The target is the integrative and conjugative element protein, VC0181 family, from Brevibacillus.

Target sequence: MRNVYIDACSFEKMKKLTIEYPHYENGGLLFGRMNPEWIRIYDVSDAGQNAIRTKYGVTFDSSYLQQYTEERLKEDIFVIGTWHSHPAPYGLDPSPIDISTMRKMGKLFDEAYLPIYFIVKVEKNNFFANVYTIEERSVIRQEKFWMV

Starting nanobody, numbered sequentially along the chain: QVQLQESGGGLVQAGGSLRLSCAASGSRISYYGSGWYRQAPGKEREFVAGIYPNGSTEYADSVKGRFTISRDNAKNTVYLQMNSLKPEDTAVYYCAVILLWLLFLGGDLASNVHYWGQGTQVTVSS

Folding the sequences together gives this model.
């Protein structure tokens, strides 16, 4: 299991983006670097101006994210996963759709480079996050991640 | 920007073979999914074969056992080996780079194509 590190500014950005849409899901891509031992998130995106947000899901703005990804690739910073928020009253567990999506993505990558997923929420002005990954084709919650 | 340059198309008799190549520049093709699609006259573009970052492959049912997709990361190139060609395989063949990260949004491989090549004609005579 790889250690997960996230830059404090990226974590704060997720919080701000979650607060912008308190009644809907929001989300985006996670950008960083990884190897078999660790993952470090240097940046996160939003969903884009043309995203469609509901209380059950978010459809990302594809052309926005394509451009965002290309800019990060110029700095050798890669897409390493996704994040999305769950509005009240939903918790931090992945939905059946989230699990299906994670499983599809998990089978497309080498074991050492499997993507990670943040599910986040705001509750009484506090920001909470769970981190998920794939191990042996199963969705597994990471017990810890570190802000750096 | 990824740029895709296809080669290897042409005229071949039924039962023959061709090897298509797709050289990529501007980014590493291994960061994305890659694939081959084809479009016959008057038909919609259809998926033929795909290769994912971990090297796993997919094929359309109509080409399984006859076509093989492969990738050479050092040359940044994707190949389609086409054997036992049939007149039904006549089409323009397109190389594609696929944004796998958007598949979790509920799309399919065709709807998540990021870049298309210009295409190469394959004509199989009876």
């Amino acid at each position: 299991m790889r250690n997960v590190y996230i830059d404090a500014c990226s974590f704060e950005k997720m919080k701000k983006l979650t607060i912008e849409y308190p009644h809907y899901e929001n989300g985006g891509l996670l950008f960083g670097r990884m190897n078999p031992e660790w993952i470090r998130i240097y940046d996160v995106s939003d969903a884009g101006q043309n995203a469609i947000r509901t209380k059950y899901g978010v459809t990302f703005d594809s052309s926005y994210l394509q451009q965002y990804t290309e800019e990060r690739l110029k700095e050798d910073i890669f897409v390493i996963g996704t994040w999305h928020s769950h509005p009240a009253p939903y918790g931090l567990d992945p939905s059946p759709i989230d699990i299906s999506t994670m499983r599809k993505m998990g089978k497309l990558f080498d074991e050492a480079y499997l993507p990670i997923y943040f599910i986040v929420k705001v509750e009484k002005n506090n920001f909470f996050a769970n981190v998920y990954t794939i191990e042996e084709r199963s969705v597994i919650r990471q017990e810890k991640f570190w802000m750096v | 920007q990824v740029q895709l340059q296809e080669s290897g198309g042409g005229l071949v008799q039924a039962g023959g073979s061709l090897r298509l190549s797709c050289a990529a520049s501007g980014s590493r093709i291994s960061y994305y999914g890659s694939g081959w699609y084809r479009q016959a006259p008057g038909k919609e573009r259809e998926f033929v074969a795909g290769i994912y970052p971990n090297g796993s492959t997919e094929y359309a049912d109509s080409v399984k056992g006859r076509f093989t997709i492969s990738r050479d990361n050092a040359k940044n190139t994707v190949y389609l080996q086409m054997n036992s060609l049939k007149p039904e395989d006549t089409a323009v063949y397109y190389c594609a780079v696929i944004l796998l990260w958007l598949l979790f949004l509920g799309g399919d491989l065709a709807s998540n194509v990021h870049y298309w090549g210009q295409g190469t004609q394959v004509t199989v005579s009876s």

Every structure and binding effect described here is a computed prediction, not a measurement.

The first candidate is Ser27Arg/Leu100Tyr. Ser27 in CDR1 only grazes target Leu73, as Leu100 in CDR3 does target Phe109. The pair is predicted to impair binding and is dropped. No reliable pose emerges; either larger side chain might crowd the interface.

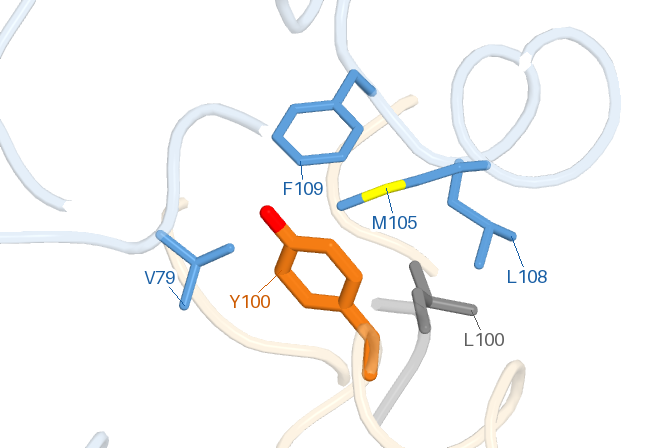
Leu100Tyr near target Val79, Met105, Leu108 and Phe109, with the old side chain gray, the new one orange and target residues blue. Each close-up shows one of several predicted models, with close polar atoms joined by dashes; the text follows the consensus of the predictions, so the two can differ.

Tyr31Arg replaces a CDR1 ring lying against target Leu73 and Phe78. This candidate is predicted to bind worse and is set aside. Its placement is uncertain, perhaps because the starting interface depends on that hydrophobic contact.

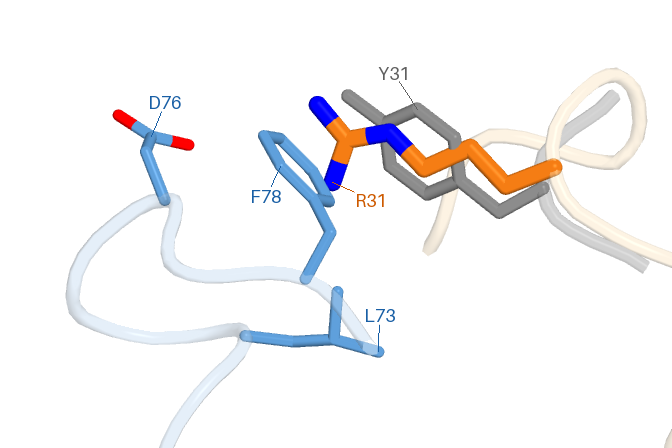
Tyr31Arg, overlaid on the earlier pose, with target Leu73, Asp76 and Phe78.

Ser27Glu/Leu99Ser/Leu103Asn changes Ser27 along with two CDR3 leucines: Leu99 rests on target Gln66, and Leu103 brushes target Met105 and Leu108. The modelled interface deteriorates, so the starting nanobody remains the working design. Losing two leucines may remove too much nonpolar surface, but there is no dependable pose to check.

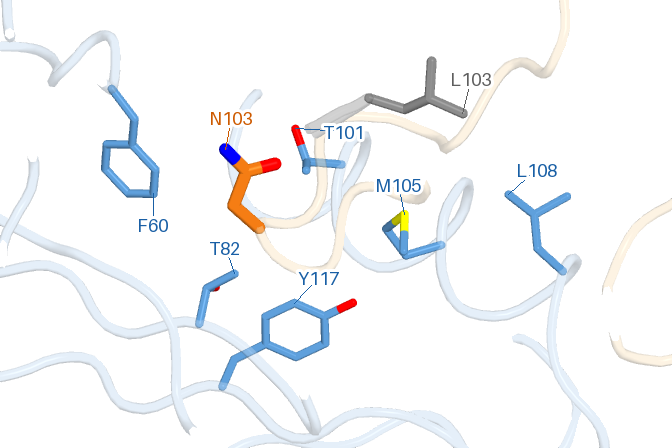
Leu103Asn, overlaid on the earlier pose, with target Phe60, Met105 and Leu108.

In Tyr52Trp/Leu103Tyr/Leu105Thr, the outgoing Tyr52 of CDR2 contacts target Leu108, Leu103 skims the same helix, and Leu105 of CDR3 meets target Phe60. The combination is predicted to be harmful and is discarded. The binder's position is again unresolved, leaving added bulk and a lost leucine as possible causes.

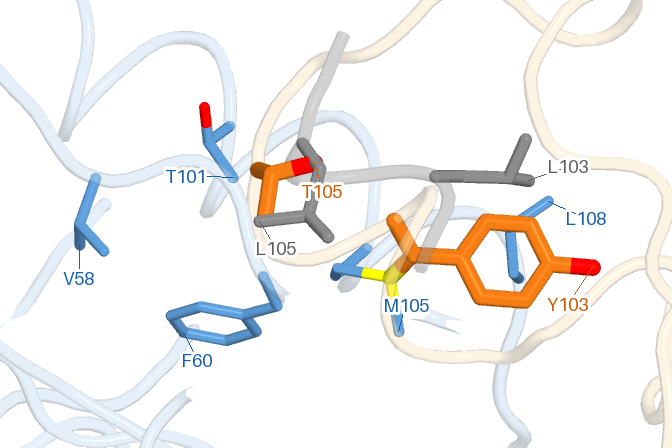
Leu105Thr and Leu103Tyr with target Phe60, Met105 and Leu108.

Next comes Tyr31Arg/Leu100Ile/His114Tyr. Tyr31 covers target Leu73 and Phe78, Leu100 is at the edge of target Phe109, and His114 in CDR3 hydrogen-bonds to target Gln66. The candidate is predicted to bind better and becomes the working design. In a shifted pose, Arg31 lies against target Phe78 and Tyr113, Ile100 against target Leu108 and Phe109, and Tyr114 against target Glu70 and Leu73. Binder Leu99 moves from target Gln66 to Thr69, while Trp101 and Leu102 gain contacts. Since Tyr31Arg alone was unfavorable, the benefit probably depends on the accompanying swaps and their added nonpolar contact.

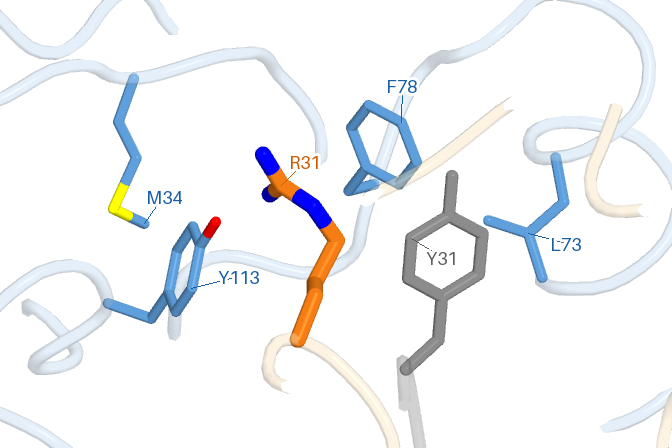
Tyr31Arg with target Met34, Leu73, Phe78 and Tyr113.

Tyr32Phe/Leu99Asn alters a CDR1 tyrosine loosely touching target Leu73 and Phe78, and the leucine now on target Thr69. The modelled interface improves, and both swaps are kept. Phe32 settles onto Leu73 and Phe78, a nonpolar patch that may prefer a ring without a hydroxyl. Asn99 makes little contact, but the backbones of binder Gly107 and Val113 now hydrogen-bond to target Ser62 and Gln66, respectively. Neither swap can be credited separately.

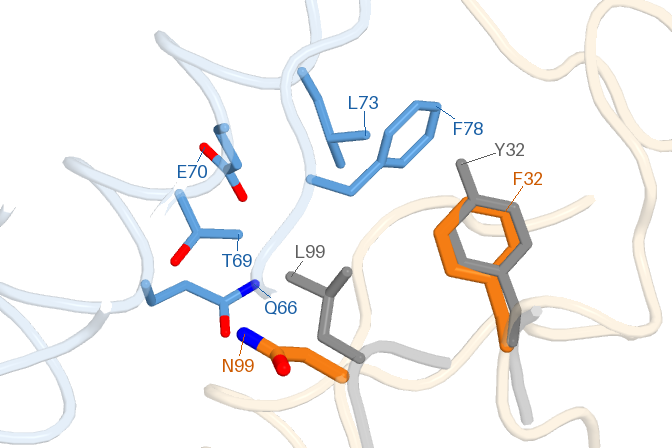
Tyr32Phe and Leu99Asn with target Gln66, Thr69, Leu73 and Phe78.

Asn54Ser shortens a CDR2 residue that hydrogen-bonds to the backbone of target Lys107 and Leu108 and touches Leu108 and Phe109. It is predicted to be harmless, with no clear gain, and the working design keeps Asn54. Serine reproduces those contacts, suggesting that either small polar residue suits the end of this helix.

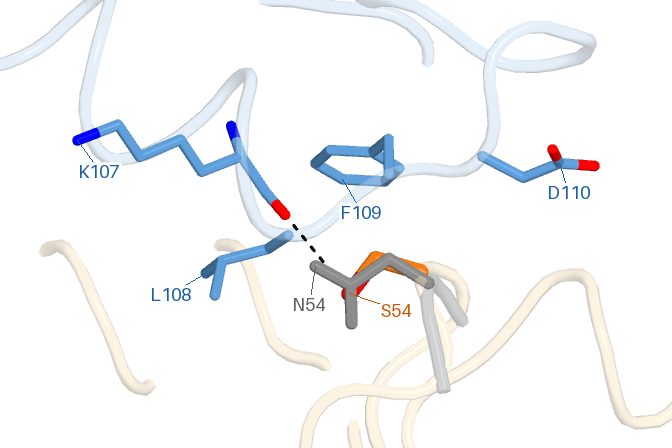
Asn54Ser with target Lys107, Leu108, Phe109 and Asp110.

Val113Ala trims a CDR3 residue whose backbone bonds to target Gln66. The swap is predicted to boost binding and is adopted. Ala113 itself hardly reaches Gln66, and binder Gly107 loses its bond to target Ser62. However, binder Asn99 gains a hydrogen bond to target Thr69, Trp101 reaches target Tyr117, and Tyr114 meets target Glu70. The smaller side chain may let the loop seat more comfortably.

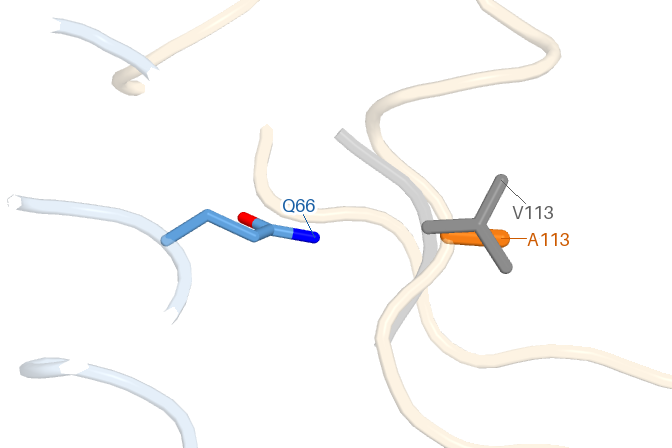
Val113Ala beside target Gln66.

Asn54Ser/Phe104Val pairs the serine swap, at the residue bonded to target Lys107 and Leu108, with replacement of a CDR3 ring lying on target Lys104 and Met105. Predicted binding is worse, and neither is retained. Ser54 preserves the hydrogen bonds, whereas Val104 reaches only Met105. Because Asn54Ser was neutral earlier, reduced coverage of this helix is the likelier cause.

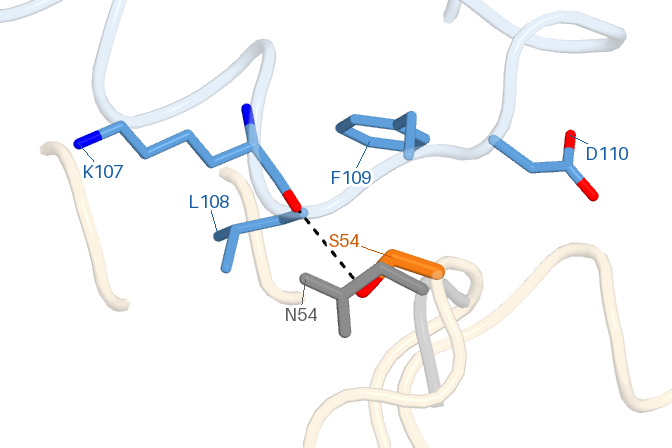
Asn54Ser with target Lys107, Leu108, Phe109 and Asp110.

Trp101Met changes a deeply engaged CDR3 residue, which contacts target Val79, Gly81, Thr82, Met105, Phe109, Pro115 and Tyr117. The swap is predicted to improve binding and joins the working design. Met101 gives up Tyr117, keeps the rest and adds Ile80. Binder Leu102 now reaches target Leu29 and Phe60, and binder Leu105 forms a backbone-to-backbone hydrogen bond with Phe60. A flexible chain probably fits this largely hydrophobic pocket better than a rigid indole, letting its neighbors draw closer.

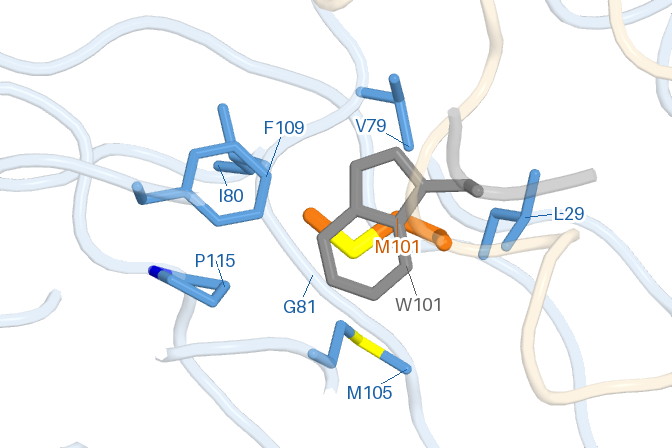
Trp101Met among target Leu29, Val79, Ile80, Gly81, Met105, Phe109 and Pro115.

Ser30Leu/Arg31Tyr revisits CDR1, where Ser30 grazes target Tyr113 and Arg31 leans on target Phe78 and Tyr113. The pair is predicted to diminish binding and is left out. Leu30 finds no lasting partner, while Tyr31 keeps Tyr113 and hydrogen-bonds to target Asp110 but leaves Phe78. Binder Phe32 trades target Leu73 for Tyr113, and framework Gln1 loses target Lys74 and Asp76. These losses seem to outweigh the new contacts, including binder Ile29 on Leu73.

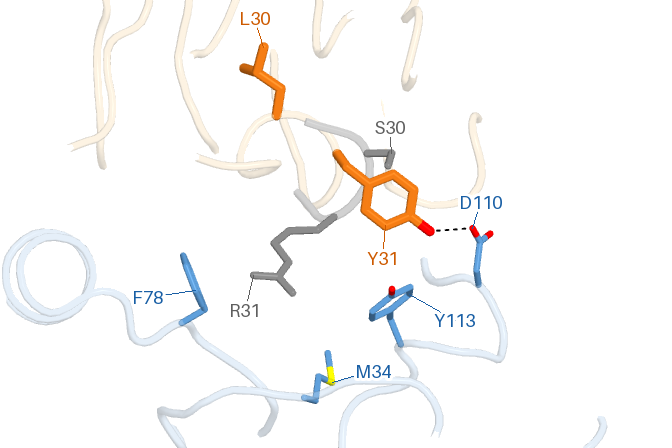
Arg31Tyr and Ser30Leu with target Met34, Phe78, Asp110 and Tyr113.

Asn54Ser/Asn112Val replaces the asparagine bonded to target Lys107 and Leu108, plus one in CDR3 that only skims target Gln66. Together they are predicted to be helpful, and both carry forward. Ser54 adds a side-chain bond to the Leu108 backbone and touches target Phe109. The backbones of binder Val112 and Ala113 both bond to Gln66, and Gln1 meets target Leu73. Given serine's earlier neutrality, valine may be contributing by shaping the loop, though it is never tested alone.

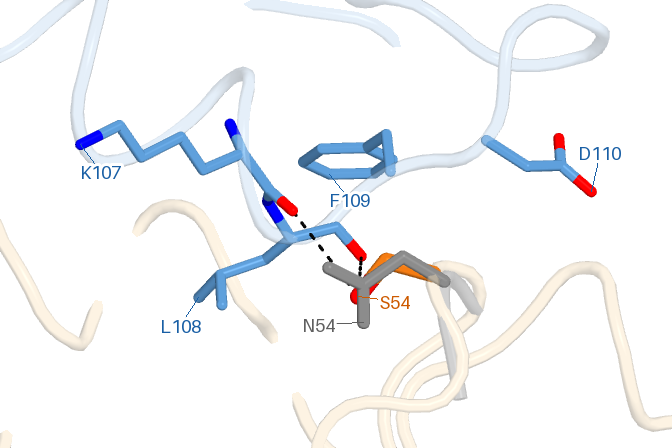
Asn54Ser with target Lys107, Leu108, Phe109 and Asp110.

Ile100Tyr/Gly106Asn enlarges two CDR3 residues: Ile100 sits against target Leu108 and Phe109, and Gly106 passes close to target Thr59, Phe60 and Ser62. The candidate is predicted to bind far worse and is rejected. No trustworthy pose remains. Both candidates with Tyr100 lose ground, hinting at limited room there, but the loop may also need glycine's flexibility.

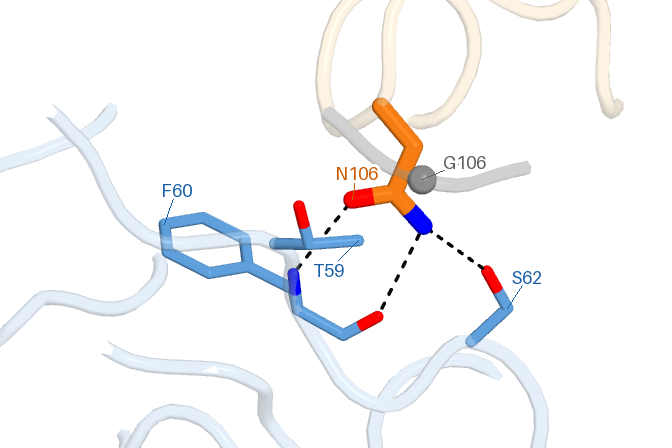
Gly106Asn near target Thr59, Phe60 and Ser62.

Ser111Thr adds a methyl group to a CDR3 residue on the fringe of target Ser62 and Gln66. Predicted binding is essentially unchanged, so Ser111 stays. Thr111 makes a backbone hydrogen bond to Gln66, which apparently adds little at a residue already engaged by its neighbors.

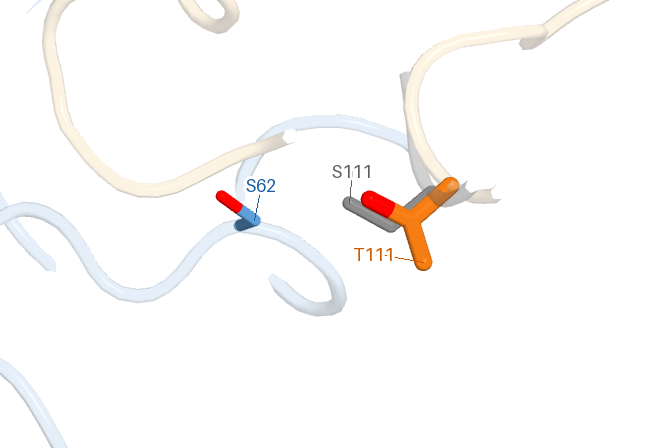
Ser111Thr beside target Ser62.

Phe104Asn/Tyr115His replaces two CDR3 rings, Phe104 on target Lys104, Met105 and Leu108, and Tyr115 on target Leu73. The modelled interface deteriorates sharply, and the working design stands. The pose shifts, with Asn104 moving to target Thr59 and His115 holding no consistent contact. Binder Asn99 picks up target Leu73 and Val79, but Gln1 and Val2 lose their hold around Leu73. More polar replacements probably weaken hydrophobic anchoring on both helices.

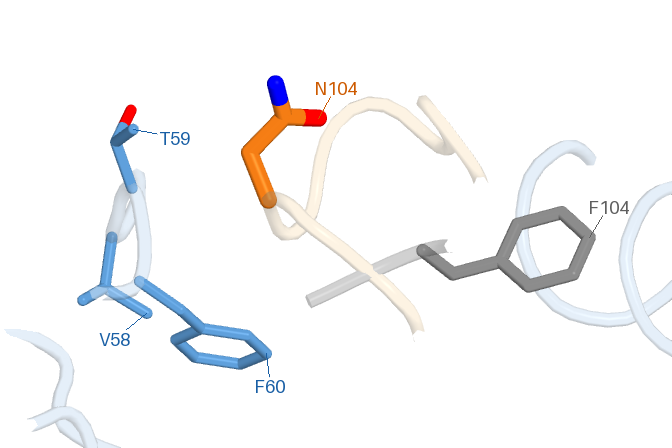
Phe104Asn with target Val58, Thr59 and Phe60, the old binder overlaid on the new pose.

The best design carries Tyr31Arg/Tyr32Phe/Asn54Ser/Leu99Asn/Leu100Ile/Trp101Met/Asn112Val/Val113Ala/His114Tyr. It has a confidently modelled interface and is predicted to bind far better than the starting nanobody.

Final sequence: QVQLQESGGGLVQAGGSLRLSCAASGSRISRFGSGWYRQAPGKEREFVAGIYPSGSTEYADSVKGRFTISRDNAKNTVYLQMNSLKPEDTAVYYCAVINIMLLFLGGDLASVAYYWGQGTQVTVSS

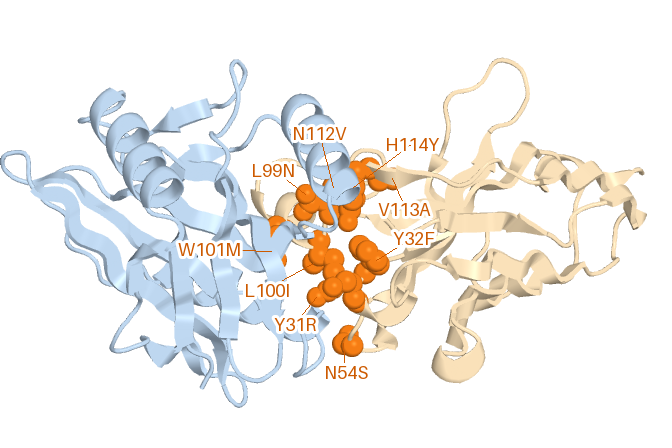
The final complex, with the target pale blue, the binder pale orange and side chains that differ from the start as orange spheres.

Against this target, the predictions favor a hydrophobic CDR3 core. Flexible Met101 fills the pocket around target Val79, Met105 and Phe109, flanked by aliphatic Ile100, Leu102 and Leu105 and aromatic Phe104. A second patch, at target Leu73 and Phe78, takes the rings of binder Phe32, Tyr114 and Tyr115, with Arg31 alongside once the supporting swaps are present.

Around these patches, the predictions favor polar contacts: serine or asparagine at binder position 54 for the target's Lys107 and Leu108 backbone, Asn99 for target Thr69, and the backbone of Val112 and a small Ala113 for target Gln66. They discourage tyrosine at binder position 100, smaller or polar residues at 104, and combinations that strip nonpolar side chains from CDR3, although each of these warnings rests on swaps made in groups.